# Side chains at the interface of a minibinder and a MafI family immunity protein

The target, a MafI family immunity protein or one domain of it: MREALETGLDEQLSCLLRVGADIQAVRDVLVAYRDKGFCAEAVYKHLASLRPGASEELEDRILEAMDIASGFCSAGSRVWDVVQ

The starting minibinder, 93 residues long: GLEEVANLILAAESREELRSVLVEQFFSLSRRDQLKVKEALRIWAKERKVKPEAKDGDIPGVPEPGAVELMIQLVMVMSPEDRERVRRAILGV

A model of the two together, with the target as the first chain:
């Protein structure tokens, strides 16, 4: 099931992941979701919804973004509070 | 593989032992298998309402030291019963 959050950010995120953009650019989009009031769980689930059908390379990038959304990353990279 | 690494992580009795397992074996897993471990820990932490500290382990040469520190914090507060529950969740049993 597709879980749309915000059309503009959703399209930007998908595009960055598909083109293999630097992880900092992806993180900037996660910050934008946070600034619009989306919680970490919602963004994490949205990222997870992009995994079906993804190539191995695309899935790796989605998983890296999910690490940032869930807080399994460096403290300086965290967008939301740890594990929430 | 995933089963061996999960068993080692959840059998660790000290922060030092767990750090060694994570540095030496966890990061050799595929990203997909790494996620299985992280997701099981995240779900368990939410169910138990565990609030880990937001800090990095500042250990030179350790890959992803923030993730390592978070996993250590979570595993070290698990009961033996919770460790077994998380192990089953990682392996899908």
């Amino acid at each position: 099931m597709r879980e749309a959050l915000e059309t503009g950010l959703d399209e930007q995120l998908s595009c960055l992941l598909r083109v293999g953009a630097d992880i900092q650019a992806v993180r900037d989009v996660l910050v934008a979701y946070r600034d619009k009031g989306f919680c970490a769980e919602a963004v994490y689930k949205h990222l997870a919804s992009l995994r079906p059908g993804a190539s191995e390379e695309l899935e790796d990038r989605i998983l890296e973004a999910m690490d940032i959304a869930s807080g399994f990353c460096s403290a300086g990279s965290r967008v939301w509070d740890v594990v929430q | 593989g995933l089963e061996e690494v999960a068993n080692l992580i959840l059998a660790a009795e000290s922060r030092e032992e767990l750090r060694s397992v994570l540095v030496e074996q966890f990061f050799s897993l595929s990203r997909r298998d790494q996620l299985k471990v992280k997701e099981a820990l995240r779900i368990w932490a939410k169910e138990r309402k565990v609030k880990p500290e937001a800090k990095d382990g500042d250990i030179p040469g350790v890959p992803e030291p923030g993730a390592v520190e978070l996993m250590i914090q979570l595993v070290m507060v698990m009961s033996p019963e919770d460790r077994e529950r998380v192990r089953r969740a990682i392996l899908g049993v």

The site had two parts. The target's helices presented a largely acidic face, including E41, E59, D60, E64 and D67, interspersed with Y44, R51 and L63. Its loops supplied the aromatic F72 and residues from there to the C-terminus. In the starting design, binder helix 3 lay along the acidic face, helix 4 covered target F72, and the loop between them reached target S74 and A75.

All structures and binding effects described here were computed, not observed. Each round modified the parent sequence, meaning the best design up to that point.

## Helix 3 near target E41 and Y44

Round 1 made the substitution E39->I, and the predicted interaction was undermined. Binder E39 had only grazed target Y44. The variant could not be placed reliably on the target, so contacts offered no explanation.

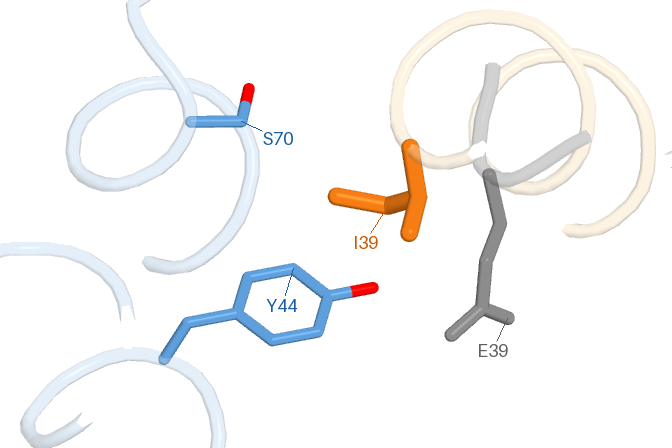
Binder E39->I near target Y44 and S70, with the old side chain gray, the new one orange and target residues blue. The close-ups each come from a single predicted structure, whose polar contacts are dashed; the text goes by what most predictions agree on, which may be fewer bonds.

Round 2 put R42->E on the binder; predicted affinity decreased relative to the parent sequence. Binder R42 had formed a salt bridge with target E41 and rested against target Y44. No dependable model of the new complex emerged, but reversing the charge plausibly turned attraction into repulsion.

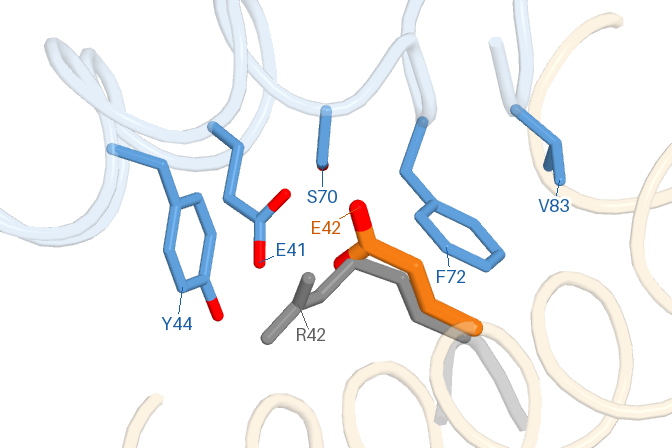
Binder R42->E with target E41, Y44 and F72.

In round 3, the prediction was that K46->R would make binding stronger. Arginine kept the lysine's salt bridge to target E41 and added packing against target Y44, as its flat guanidinium group often does with aromatic rings. The binder also shifted: its R31 paired with target E64, and its R32 traded target E59 for E56, moving away from the like-charged target R51. The gain may therefore have been spread along the helix. This variant became the parent sequence.

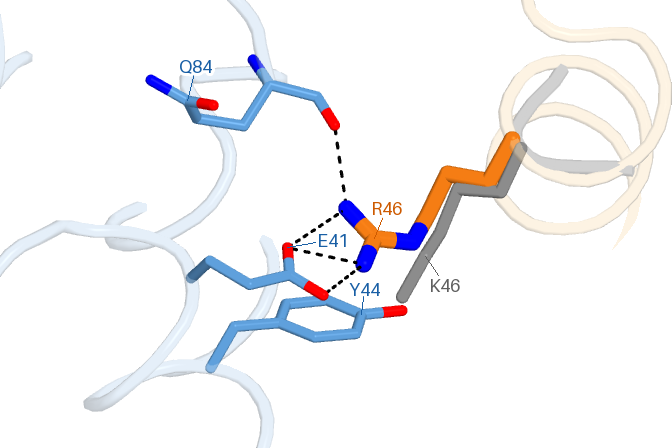
Binder K46->R with target E41, Y44 and Q84, the old binder laid onto the new pose.

## Helix 3, helix 4 and the connecting loop

Round 4 combined R46->Q and L70->F, and due to the pair the modelled interaction was undermined. Glutamine offered target E41 a hydrogen bond in place of a salt bridge and lost target Y44. On helix 4, phenylalanine kept the leucine's contact with target F72 but exchanged target V83 for G71. The binder shifted too, and neither substitution could be blamed alone.

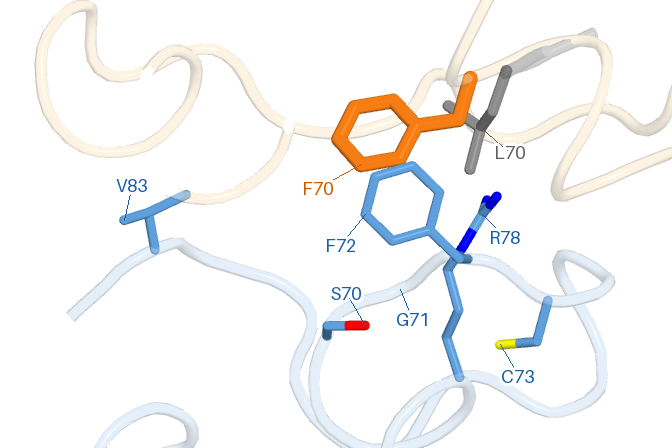
Binder L70->F with target G71, F72 and V83.

Round 5 introduced E39->D and A54->R; computed affinity roughly matched that of the parent sequence. Aspartate preserved the salt bridge to target R51 and the packing against target L63 that glutamate made in this parent. The loop arginine reached further than alanine, meeting target G71, R78 and the backbone of S70. Despite these added contacts, the pair brought no net gain and was not kept.

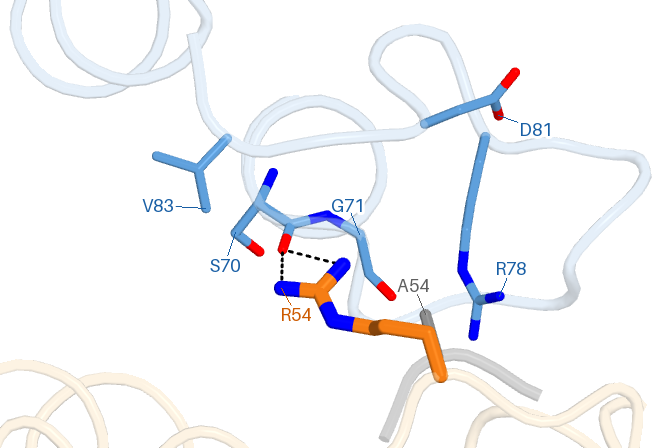
Binder A54->R with target S70, G71 and R78.

On the prediction for round 6, E64->N in the binder's loop would make binding weaker. Glutamate had only brushed target S74, whereas asparagine hydrogen-bonded to the backbone of target F72. However, the binder moved, and its R31 and R32 lost their salt bridges to target E64 and E56. Those losses may have outweighed the local gain.

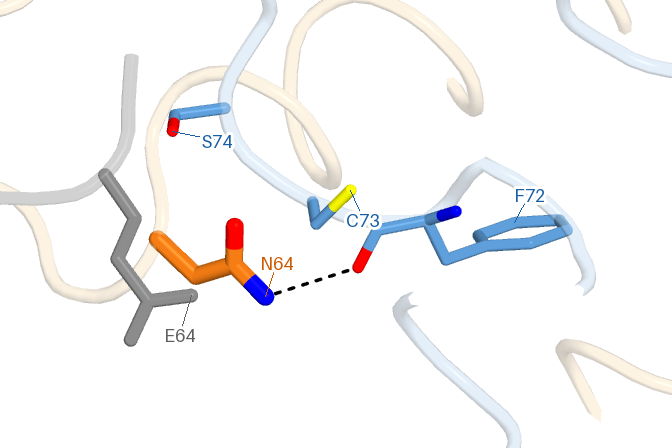
Binder E64->N with target F72, C73 and S74.

## Helix 3 along the acidic face

Due to R31->S in round 7, the computed interaction was weakened. Binder R31 had packed against target E64 and formed a salt bridge with it, while serine scarcely reached target D60 and L63. The binder shifted, and its R32 lost contacts as well. A long, positive side chain seemed better suited to this acidic patch.

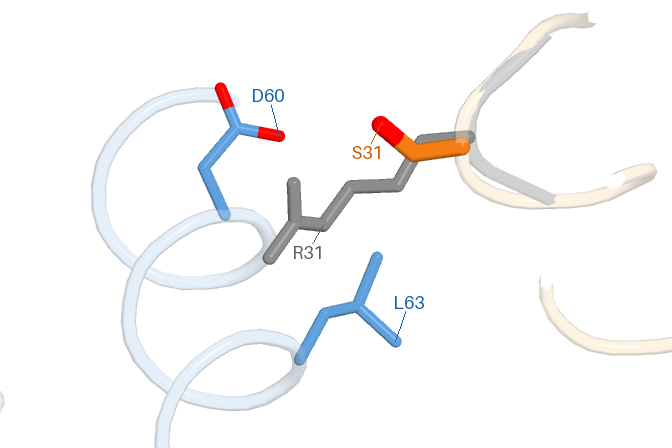
Binder R31->S with target D60 and L63, the old binder laid onto the new pose.

Round 8 placed L35->H on the binder; predicted affinity increased. Leucine had lain against target D60, L63 and E64. Histidine retained the L63 contact and hydrogen-bonded to target R51, suggesting that a polar ring suited this mixed surface. The binder shifted so that its R31 met target D60 and its R32 paired again with target E59, near target R51. The parent sequence now carried K46->R and L35->H.

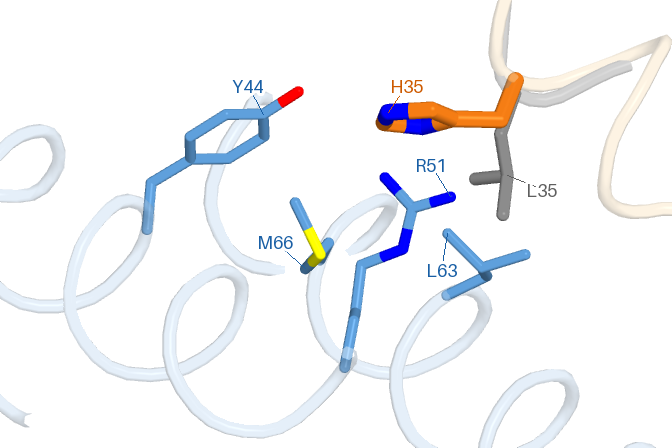
Binder L35->H with target R51 and L63, the old binder laid onto the new pose.

In round 9, R46->I was predicted to make binding little different, and it was not retained. The salt bridge to target E41 gave way to packing against target Q84. In this parent, that bridge was apparently either dispensable or replaceable by another contact.

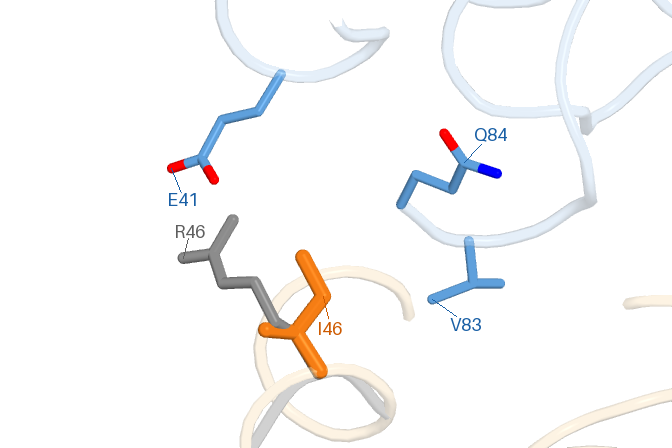
Binder R46->I with target E41, V83 and Q84.

## Around target D67 and F72

With binder E64->Q in round 10, the modelled interaction was essentially undisturbed. In this parent, the glutamate sat near the similarly negative target D67. Glutamine removed that pairing but only skimmed target D67 and F72, so the repulsion had probably cost little. The parent sequence stayed as it was.

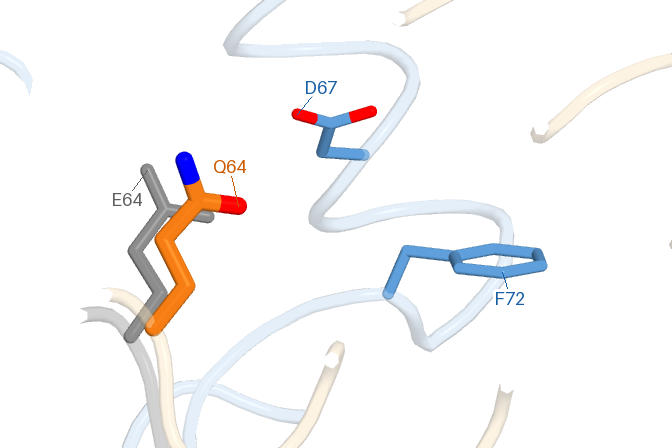
Binder E64->Q with target D67 and F72.

Round 11 put K38->D on helix 3; predicted affinity fell far below that of the parent sequence. Lysine had formed a salt bridge with target D67 and packed against both D67 and F72. Aspartate still touched F72 but set a negative charge beside D67, a likely source of the penalty. Hydrogen bonds from binder H35 and E39 to target R51 and Y44 also disappeared.

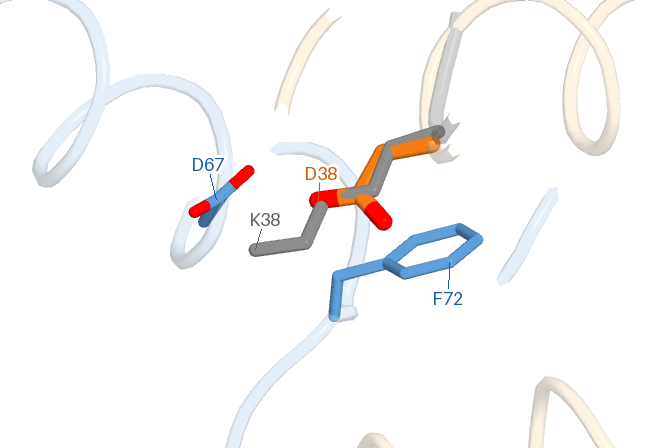
Binder K38->D with target D67 and F72.

On the prediction for round 12, L41->K would make binding much weaker. Both side chains made only marginal contact with target F72, so the contacts did not explain the loss. Possibly leucine supported the binder's own hydrophobic packing, where a charge would be costly.

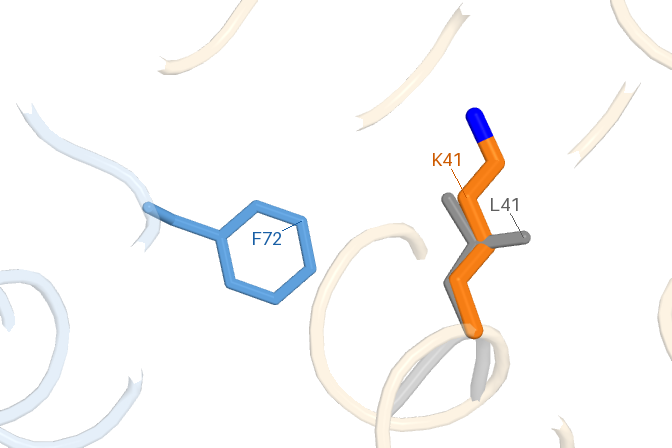
Binder L41->K with target F72.

Round 13 repeated binder E64->N, now alongside H35, and the computed interaction was about unchanged. Asparagine removed the negative charge near target D67 and hydrogen-bonded to the backbone of target S74. It was not kept, but the contrast with round 6 showed that a substitution's effect could depend on its parent sequence.

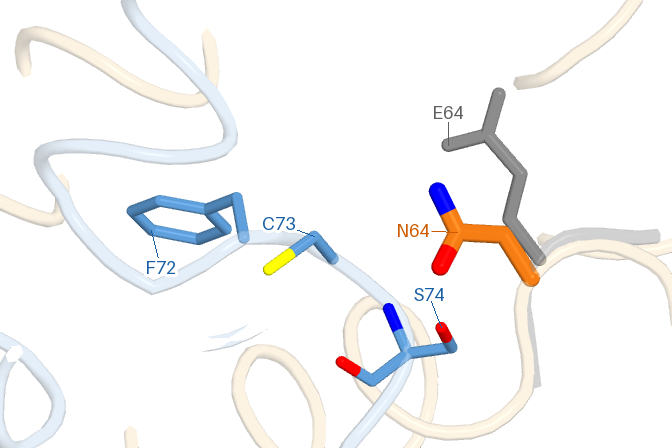
Binder E64->N beside target F72, C73 and S74.

Round 14 introduced M71->K on helix 4; modelled affinity decreased. Both residues lay against target F72, but flexible, nonpolar methionine was presumably a better neighbor for the ring than a charge that prefers water. Elsewhere, binder A67 gained contacts with target C73, while binder D56 lost its packing against target S74.

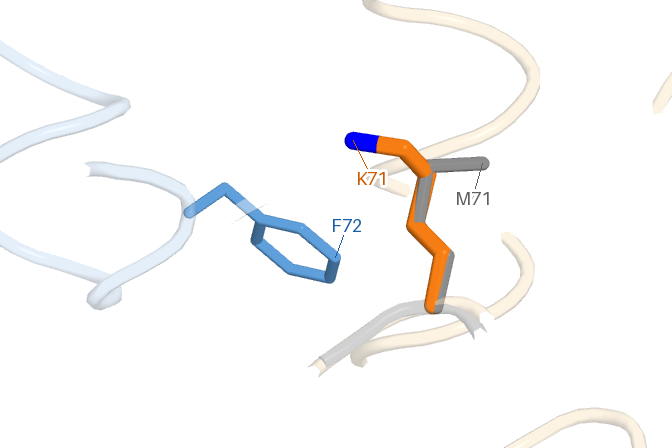
Binder M71->K with target F72.

In round 15, R32->Y and G66->I together were predicted to make binding much weaker. Tyrosine gave up the arginine's salt bridge to target E59 and made only glancing contacts. Isoleucine, like glycine before it, hardly engaged the target loop, and binder D56 lost its hold on target S74 and A75. Lost charge, added bulk or both could have been responsible.

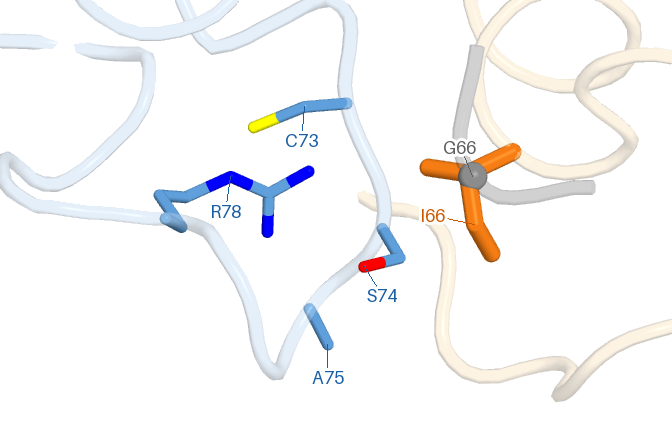
Binder G66->I with target C73, S74, A75 and R78.

Due to L41->Y in round 16, the predicted interaction was severely undermined. Tyrosine packed against target F72, which leucine had hardly reached, so lost contact was not the explanation. Together with round 12, this suggested that binder position 41 needed a nonpolar side chain of moderate size.

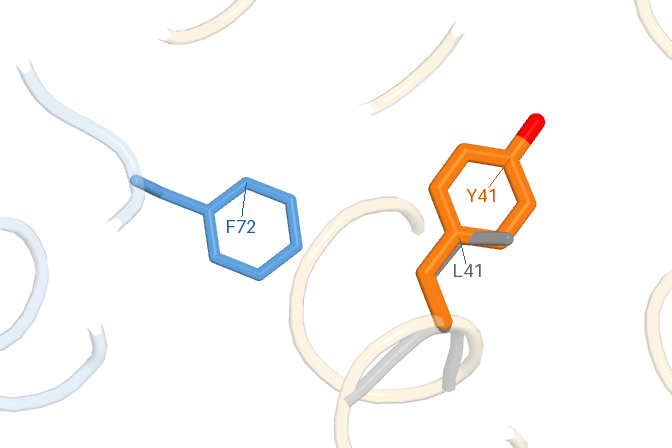
Binder L41->Y with target F72.

Round 17 placed K38->A on the binder; computed affinity decreased. Alanine kept contact with target F72 but lost the salt bridge and packing with target D67. The penalty was smaller than for aspartate, as expected if alanine merely removed an attraction while aspartate also added repulsion.

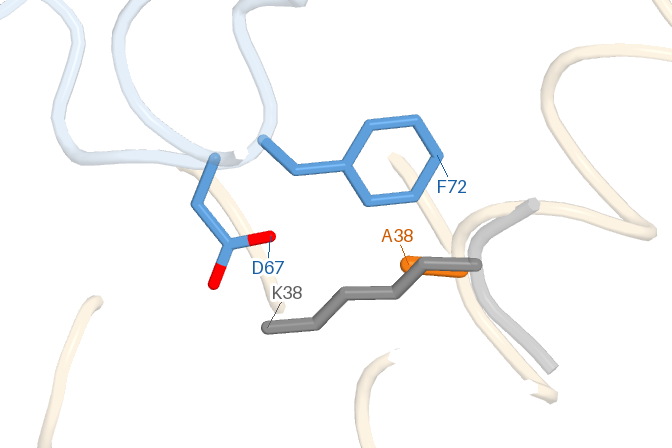
Binder K38->A with target D67 and F72.

On the prediction for round 18, I59->Y and E64->N in the binder's loop would make binding stronger, and both were kept. Asparagine removed the charge near target D67 and hydrogen-bonded to the backbone of target F72. Neither residue at binder position 59 touched the target consistently. Because E64->N alone had been neutral in this same parent, tyrosine evidently contributed, alone or together with asparagine, although the contacts did not show how.

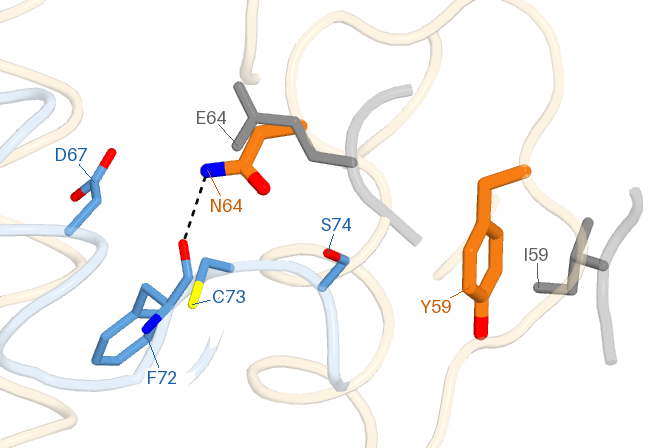
Binder E64->N and I59->Y with target D67, F72, C73 and S74.

## The interface as a whole

The round 18 variant was the best overall, carrying L35->H, K46->R, I59->Y and E64->N. It was predicted to bind far better than the starting design, and its interface was modelled with confidence.

Its sequence: GLEEVANLILAAESREELRSVLVEQFFSLSRRDQHKVKEALRIWARERKVKPEAKDGDYPGVPNPGAVELMIQLVMVMSPEDRERVRRAILGV

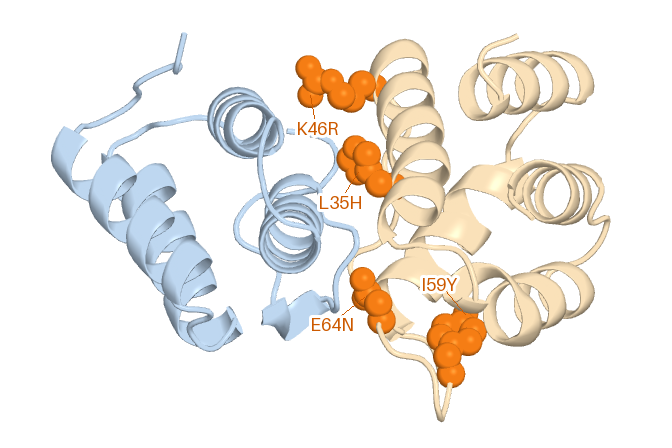
The whole final complex, with the target pale blue, the binder pale orange and side chains that differ from the start as orange spheres.

Along the acidic face, the predictions favored long, positive side chains on binder helix 3: K38 against target D67, R31 against target D60, R32 against target E59 and R42 against target Y44. Binder position 46 preferred arginine to lysine near target E41, though it also tolerated isoleucine. Between these, binder H35 and E39 supplied hydrogen bonds to target R51 and Y44.

Around target F72, the favored design placed nonpolar A67, L70 and M71 from helix 4. Its loop held target S74 and A75 through D56 and did best with Y59 and N64 together.

The predictions argued against acidic residues at binder positions 38 and 42, short side chains at 31 and 38, isoleucine at 39, lysine at 71, and tyrosine at 32 combined with isoleucine at 66. They also strongly favored leucine over lysine or tyrosine at binder position 41, however little it touched the target.